# Lecture Notes: Reading an Antibody Interface on a MerR-Type Domain

## The target and its site

The target was a MerR-type helix-turn-helix domain-containing protein from the Patescibacteria group; the sequence below may be only one domain of it. MerR-type domains are best known from bacterial transcription regulators that bind DNA.

Target sequence: MTTQQEQEQYLRRGRLLNQLERGNSISETDSAWFLGINTKTLNSWFHSGLLSPGRVVTSGGRGLGLINYNAEQLARAAVIQGLKRTPRYTGDDIRAALREPGYLSHYRDLIPAELHQMLGLTDKIS

The binder was an antibody Fv, one heavy-chain and one light-chain variable domain, numbered sequentially along each chain as shown.

Starting design: VH: QVQLLQSGAELVRPGSSVKISCKASGYTFTSYRMHWVKQRPGQGLEWIGQISLKWLSSHYNGNFRDKATLTADKSSSTAYMHLSSLTSEDSAVYFCARLINPDPEFSYWGQGTLVTVSA VL: DIQMTQSPASLSVSVGETVTITCRASENIGAYLIWYQQKQGKSPQLLVYATSYLADGVPSRFSGSGSGTQYSLKINSLQSEDFGSYYCQHDYLFSYTFGAGTKLEIK

Modelled complex:
Amino acid sequence: MTTQQEQEQYLRRGRLLNQLERGNSISETDSAWFLGINTKTLNSWFHSGLLSPGRVVTSGGRGLGLINYNAEQLARAAVIQGLKRTPRYTGDDIRAALREPGYLSHYRDLIPAELHQMLGLTDKIS
Amino acid sequence: QVQLLQSGAELVRPGSSVKISCKASGYTFTSYRMHWVKQRPGQGLEWIGQISLKWLSSHYNGNFRDKATLTADKSSSTAYMHLSSLTSEDSAVYFCARLINPDPEFSYWGQGTLVTVSA
Amino acid sequence: DIQMTQSPASLSVSVGETVTITCRASENIGAYLIWYQQKQGKSPQLLVYATSYLADGVPSRFSGSGSGTQYSLKINSLQSEDFGSYYCQHDYLFSYTFGAGTKLEIK
Repeated sequence: MTTQQEQEQYLRRGRLLNQLERGNSISETDSAWFLGINTKTLNSWFHSGLLSPGRVVTSGGRGLGLINYNAEQLARAAVIQGLKRTPRYTGDDIRAALREPGYLSHYRDLIPAELHQMLGLTDKIS
Repeated sequence: QVQLLQSGAELVRPGSSVKISCKASGYTFTSYRMHWVKQRPGQGLEWIGQISLKWLSSHYNGNFRDKATLTADKSSSTAYMHLSSLTSEDSAVYFCARLINPDPEFSYWGQGTLVTVSA
Repeated sequence: DIQMTQSPASLSVSVGETVTITCRASENIGAYLIWYQQKQGKSPQLLVYATSYLADGVPSRFSGSGSGTQYSLKINSLQSEDFGSYYCQHDYLFSYTFGAGTKLEIK
């Protein structure tokens, strides 16, 4: 990856984090990019109910079928991806893990650190 | 125009505490994190921590976790730093700052608050 | 934590000279390296972000470069207003570490 590509990625990541910090949702394409997840995979998780629906945000188009994700949903997707990479975790195991109260805290190490403060996942400081 | 206006200089005794304020104007207070930075006389910059003003959660440099507490009042657009158990090592200028990477046109610093801890 | 090693600690130079200040990170921080200028008695001011982008109003005699763990700030043809202190900083994983600083003094 070139220096210019690294600069552009850090700039893009920072702008998305600023939107999330303000409580905004980001697009499905940006969410997939941010997490390093295939967009079709993320879409599949949304439609299967594994990933909680985000708010549908009115766009310059009709708004129908557009999916946006907030910081909590991005964290949930990161946990799903991490658990899918864990040997012998079935889809039922993942669904069970996601039902546990406090699962975001339990799996905080699977969640990008930049999201921790937005989700109250800091080391019991603050 | 964006301004971060800090409270005035403090002269305090060892073992006491101090609370420094940073009043923000010219922007939506909760849209950005607020950082705090220490500078001892003739020394470099040392990051203390930052507070998310939307979520009211903080992250600290480990060296300051037992020294500094960051809070804010959304209604007055004011951020605060409380320093406890003061020693001569705490004598410094303290800055609040809005540090936005990668959006540098949105990075602004307060004027600094001198804290002098004198026996 | 990521450590930032900045060198030199000080320089004594004349107006018109060209200087290079370096900053080394203890691990790869990508392109996310920032430079600040601080004049005595003043707050720091942003000079360079994302390794090489100049902040608004910064003269073109300043340039940033580097990648991975090695970064530099170059000042061509120093002017009298350039004397002061310079700091590098990273913003990797919302942990903000400054270099120890470089004091640039008139010879």

The site combined helical residues of the target, from T3 to R22 and from A113 to M118, with loop residues G23 and G120 to S126. It offered charge (E6, E21, R22), polar side chains (Q7, Q117) and greasy or aromatic surface (Y10, L11, L17, M118). The light chain sat mainly over Q7 and Y10, and the heavy chain over E21, R22 and Q117.

All structures and binding outcomes here were computed, not measured, and would need experiments to confirm them.

## Light-chain CDR-L1 over E6, Q7 and Y10

The first mutant carried one change, light-chain A31V in CDR-L1. A31 packed on target E6 and Q7. The A31V variant probably bound more strongly, a plain predicted gain, and became the template. V31 kept both contacts and added Y10, probably because its larger nonpolar side chain covered more surface.

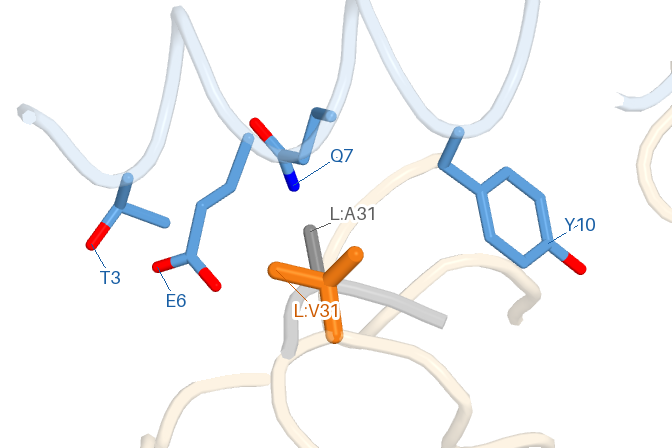
Light-chain A31V, with the old side chain in gray, the new one in orange and target residues T3, E6, Q7 and Y10 in blue. Dashes in these pictures mark polar contacts in a single prediction; only those that persist from model to model count as bonds in the text.

Next came light-chain Y32F, also in CDR-L1. Y32 packed on target Y10, ring against ring. The predicted affinity flag for Y32F pointed down, and far down, so the template stayed. F32 still packed on Y10; the only listed loss was heavy-chain S57 packing on Q117. The change removed a hydroxyl, but the contacts do not explain so large a drop.

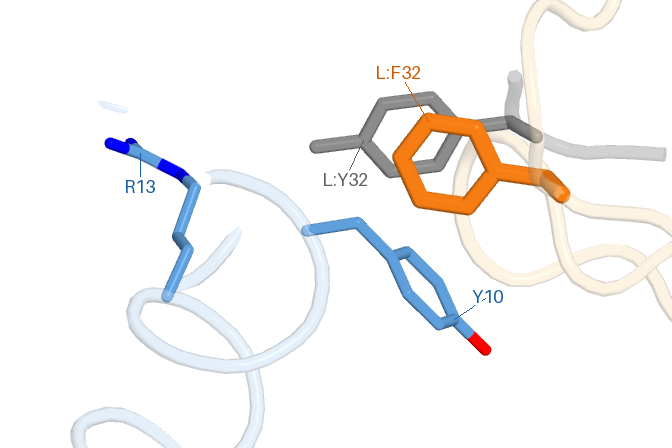
Light-chain Y32F beside target residues Y10 and R13.

## Both chains around Y10 and G14

The next mutant combined heavy-chain S58Y (CDR-H2) and P102F (CDR-H3) with light-chain A50T and Y53I (both CDR-L2). S58 made a backbone H-bond to T122, and P102 packed on Y10 and G14. A50 made a backbone H-bond to Q7 and packed on Y10, while Y53 packed on Q7 and L11. With these four introduced, the predicted verdict was a large impairment, and the template was kept. Y58 packed on K124, F102 on G14 and L17, and T50 on Q7 with its backbone H-bond intact, but I53 made only slight contact. Heavy-chain S52 also lost its H-bond to E21, and S57 its backbone H-bond to Q117. Lost polar contacts may have contributed, though no single change can be blamed.

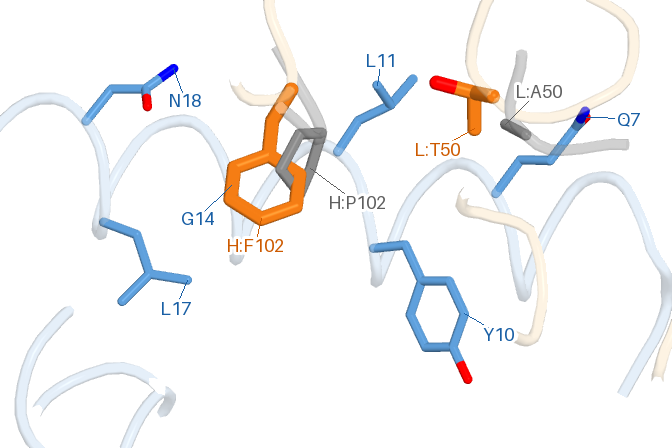
Heavy-chain P102F and light-chain A50T near target residues Q7, Y10, L11, G14, L17 and N18.

Another four-change mutant joined heavy-chain S52N and P102A to light-chain A50F and D91V. In the template, S52 H-bonded to E21 and D91, in CDR-L3, to Y10; P102 and A50 held the contacts just described. This variant probably bound far less strongly, and the template stood. The model gave no trustworthy placement, so its contacts could not be read. Valine cannot replace the H-bond of D91, but that is only one possible factor.

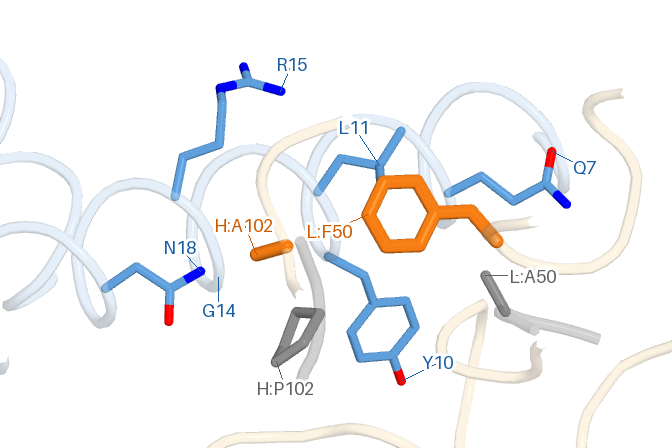
Heavy-chain P102A and light-chain A50F near target residues Q7, Y10, L11, G14, R15 and N18.

Then heavy-chain S31T (CDR-H1), I51M (CDR-H2) and P102L were combined with light-chain Y53G. S31 packed on R22, I51 only grazed Q117, P102 packed on Y10 and G14, and Y53 on Q7 and L11. The predicted affinity flag was down, and the template remained. T31 and M51 behaved like their predecessors, and L102 added R13. G53 kept only a trace of contact with Q7, and light-chain A50 lost its backbone H-bond there. Glycine's missing side chain probably weakened this edge, though the four changes were not separated.

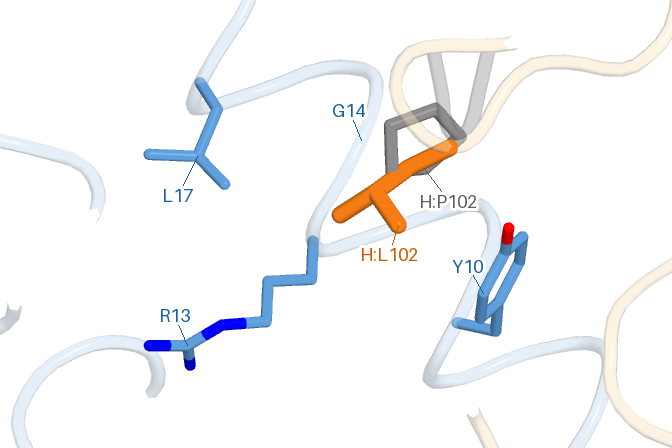
Heavy-chain P102L near target residues Y10, R13, G14 and L17.

## Heavy-chain CDR-H1, CDR-H2 and CDR-H3

Heavy-chain S31V and S58Q were changed together. S31 packed on R22, and S58 made its backbone H-bond to T122. With both introduced, the predicted verdict was a large impairment, so neither was carried forward. V31 still packed on R22, but Q58 barely met Q117, and the H-bond from S57 to the backbone of Q117 disappeared. A new salt bridge from heavy-chain D103 to R15 apparently did not compensate for the lost H-bonds.

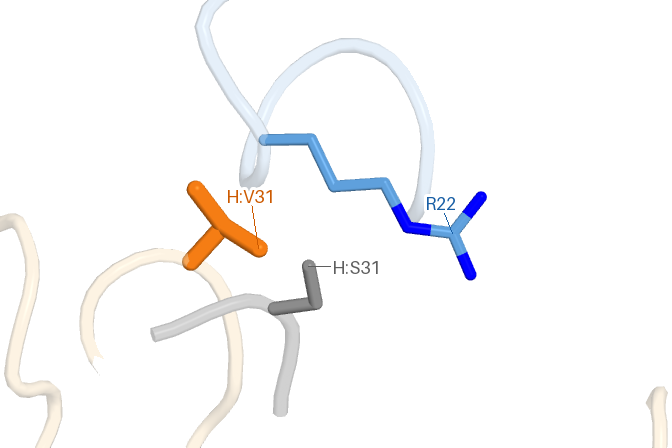
Heavy-chain S31V beside target residue R22.

The next mutant paired heavy-chain P102F with light-chain F94Y in CDR-L3. P102 packed on Y10 and G14, while F94 had only slight contact with E114. The pair probably bound more strongly, a plain predicted gain, and became the template. F102 now packed on L17, N18 and E21, and Y94 on A113. The larger aromatic ring at 102 may have filled more of the surface, but the two changes shared the credit. P102F had also appeared in a much weaker mutant, so its company mattered.

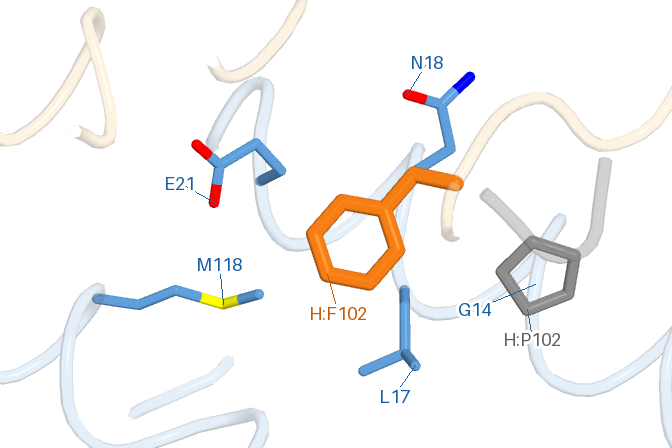
Heavy-chain P102F, with the old binder laid onto the new pose, near target residues G14, L17, N18, E21 and M118.

## Heavy-chain W55 and light-chain A50

Heavy-chain W55I, in CDR-H2, was tried alone. W55 H-bonded to the backbone of E21 and packed on G23 and M118. The predicted affinity flag was down, and the template stayed. I55 made only slight contact with Q117, M118 and G120, the pose shifted, and S52 and S57 lost H-bonds. Isoleucine has neither the aromatic surface nor the H-bonding side chain of tryptophan, which probably explains the loss.

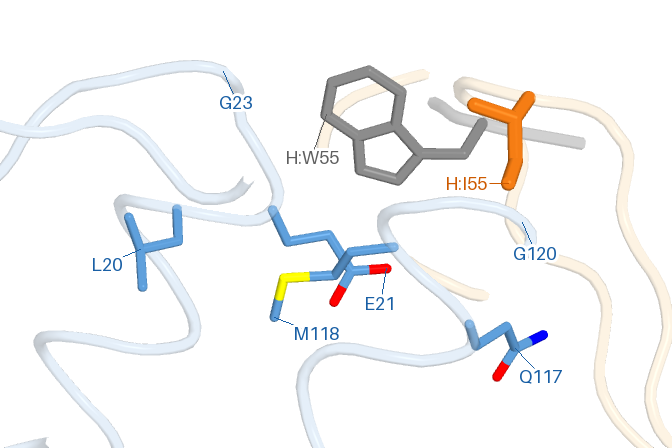
Heavy-chain W55I near target residues L20, E21, G23, Q117, M118 and G120.

Heavy-chain S58L and light-chain A50M followed as a pair. S58 made its backbone H-bond to T122; A50 made one to Q7 and packed on Y10. With both introduced, the predicted verdict was a large impairment, and the template held. Again no reliable pose emerged, so the contacts offer no explanation.

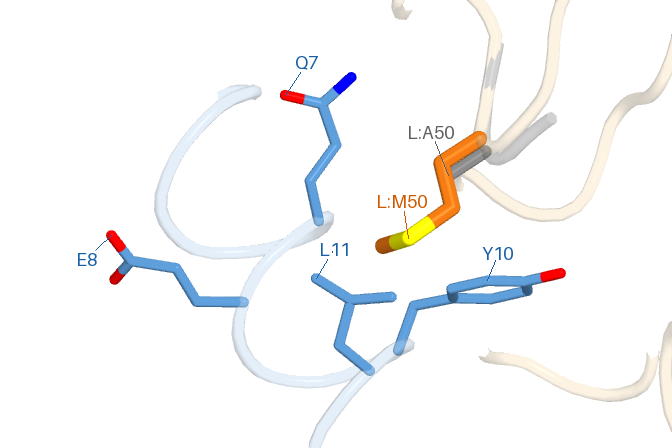
Light-chain A50M, with the variant laid onto the earlier design's pose, near target residues Q7, E8, Y10 and L11.

## Heavy-chain position 102 against the helix

Heavy-chain Y32R (CDR-H1), Q50H (CDR-H2) and F102M were combined with light-chain V31Y. Y32 H-bonded to R22, Q50 to Q117; F102 packed on L17, N18 and E21, and V31 on E6, Q7 and Y10. This variant probably bound far less strongly, and the template was retained. H50 kept its H-bond, Y31 gained one to E6, and M102 moved to Y10, L11 and G14. R32, however, sat close to R22, and that repulsion between like charges is a plausible cause, though not an isolated one.

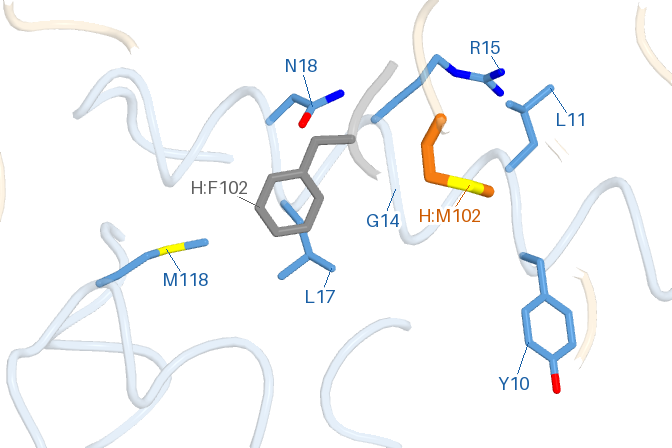
Heavy-chain F102M near target residues Y10, L11, G14, R15, L17, N18 and M118.

Heavy-chain F102I was then tested alone, replacing the ring that packed on L17, N18 and E21. The predicted affinity flag was flat, so the template was unchanged. I102 packed on Y10, L11 and G14 instead. One nonpolar patch apparently substituted for another.

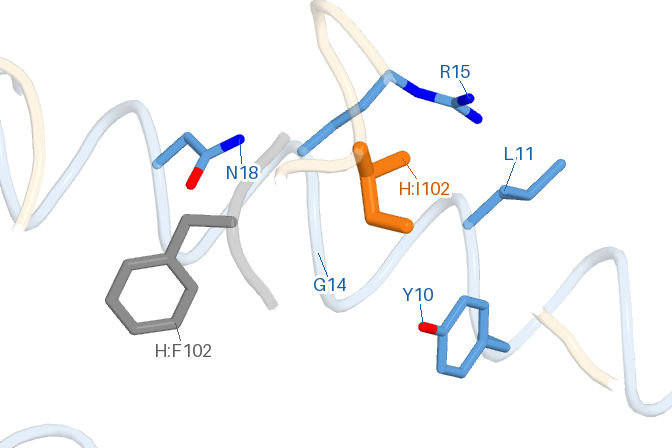
Heavy-chain F102I, with the old binder laid onto the new pose, near target residues Y10, L11, G14, R15 and N18.

## Heavy-chain contacts with E21, R22 and Q117

The next mutant held heavy-chain S31D, S57T and D103V with light-chain D91N. S31 packed on R22; S57 packed on Q117 and H-bonded to it through both backbone and side chain; D103 had no steady contact; D91 H-bonded to and packed on Y10. With all four introduced, the predicted verdict was a plain improvement, and the mutant became the template. D31 formed a salt bridge and a backbone H-bond with R22, T57 kept every S57 contact, V103 packed on G14, and N91 kept its H-bond. Opposite charges at D31 and R22 probably helped, but the changes were not separated.

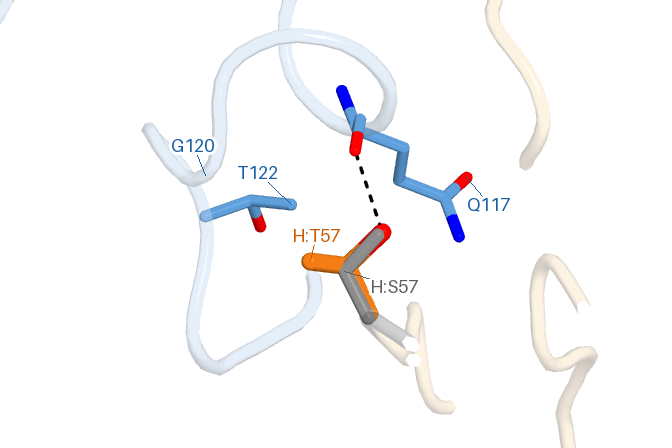
Heavy-chain S57T near target residues Q117, G120 and T122.

Heavy-chain W55I was repeated in this new background, where W55 H-bonded to the backbone of E21 and packed on E21, G23 and M118. The variant probably bound far less strongly, and the template stayed. I55 packed only on M118, while R33 lost its contacts with Q117. The loss of tryptophan's H-bond and broad ring again seems the likeliest reason.

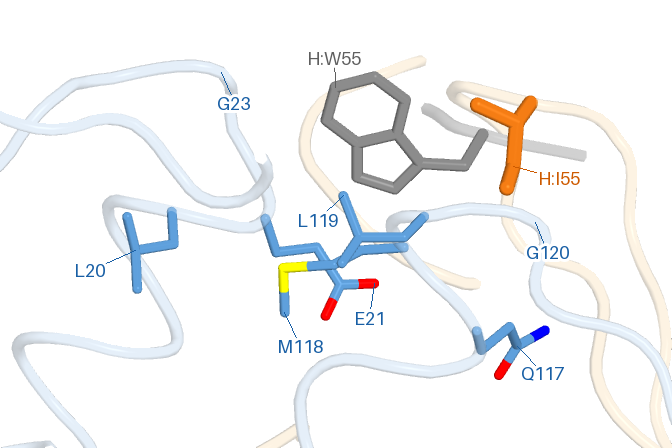
Heavy-chain W55I in the newer template, near target residues L20, E21, G23, Q117, M118, L119 and G120.

Heavy-chain R33K, in CDR-H1, was a single change. R33 formed a salt bridge with E21, packed on E21 and Q117, and H-bonded to Q117. The predicted affinity flag was down, and the template was kept. K33 preserved the salt bridge but lost both contacts with Q117. Positive charge alone was apparently not enough.

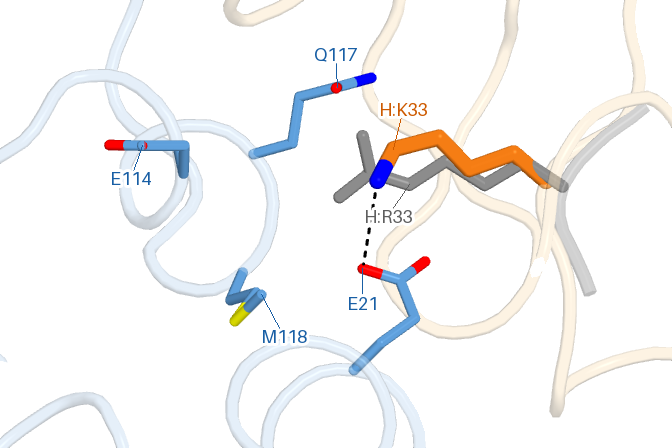
Heavy-chain R33K near target residues E21, E114, Q117 and M118.

## The best design

The overall best was the template carrying heavy-chain S31D, S57T, P102F and D103V with light-chain A31V, D91N and F94Y. It was predicted to bind far better than the starting design.

Best design: VH: QVQLLQSGAELVRPGSSVKISCKASGYTFTDYRMHWVKQRPGQGLEWIGQISLKWLTSHYNGNFRDKATLTADKSSSTAYMHLSSLTSEDSAVYFCARLINFVPEFSYWGQGTLVTVSA VL: DIQMTQSPASLSVSVGETVTITCRASENIGVYLIWYQQKQGKSPQLLVYATSYLADGVPSRFSGSGSGTQYSLKINSLQSEDFGSYYCQHNYLYSYTFGAGTKLEIK

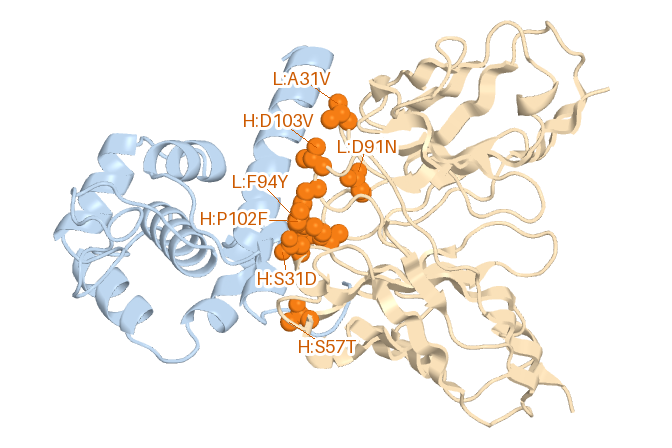
The whole final complex, with the target in pale blue, the binder in pale orange and the side chains that differ from the start as orange spheres.

## What this target wants from a binder

The predictions favor a heavy chain that answers E21, R22 and Q117 with matched polar chemistry. Position 33 wants arginine, which reaches both E21 and Q117; lysine kept only the first. Position 55 wants tryptophan, since isoleucine was predicted worse in two backgrounds. Near R22, an acid at position 31 looks favorable and a positive charge at 32 looks risky, though both were seen only in combinations.

Position 102 suits a nonpolar side chain: phenylalanine and isoleucine scored alike, while alanine, leucine and methionine appeared only in weaker combinations. On the light chain, the predictions favor valine at 31 and tyrosine at 32, both against Y10. Small A50, heavy-chain S58 and light-chain Y53 are best left alone, because every mutant that altered them was predicted worse, though never by that change in isolation.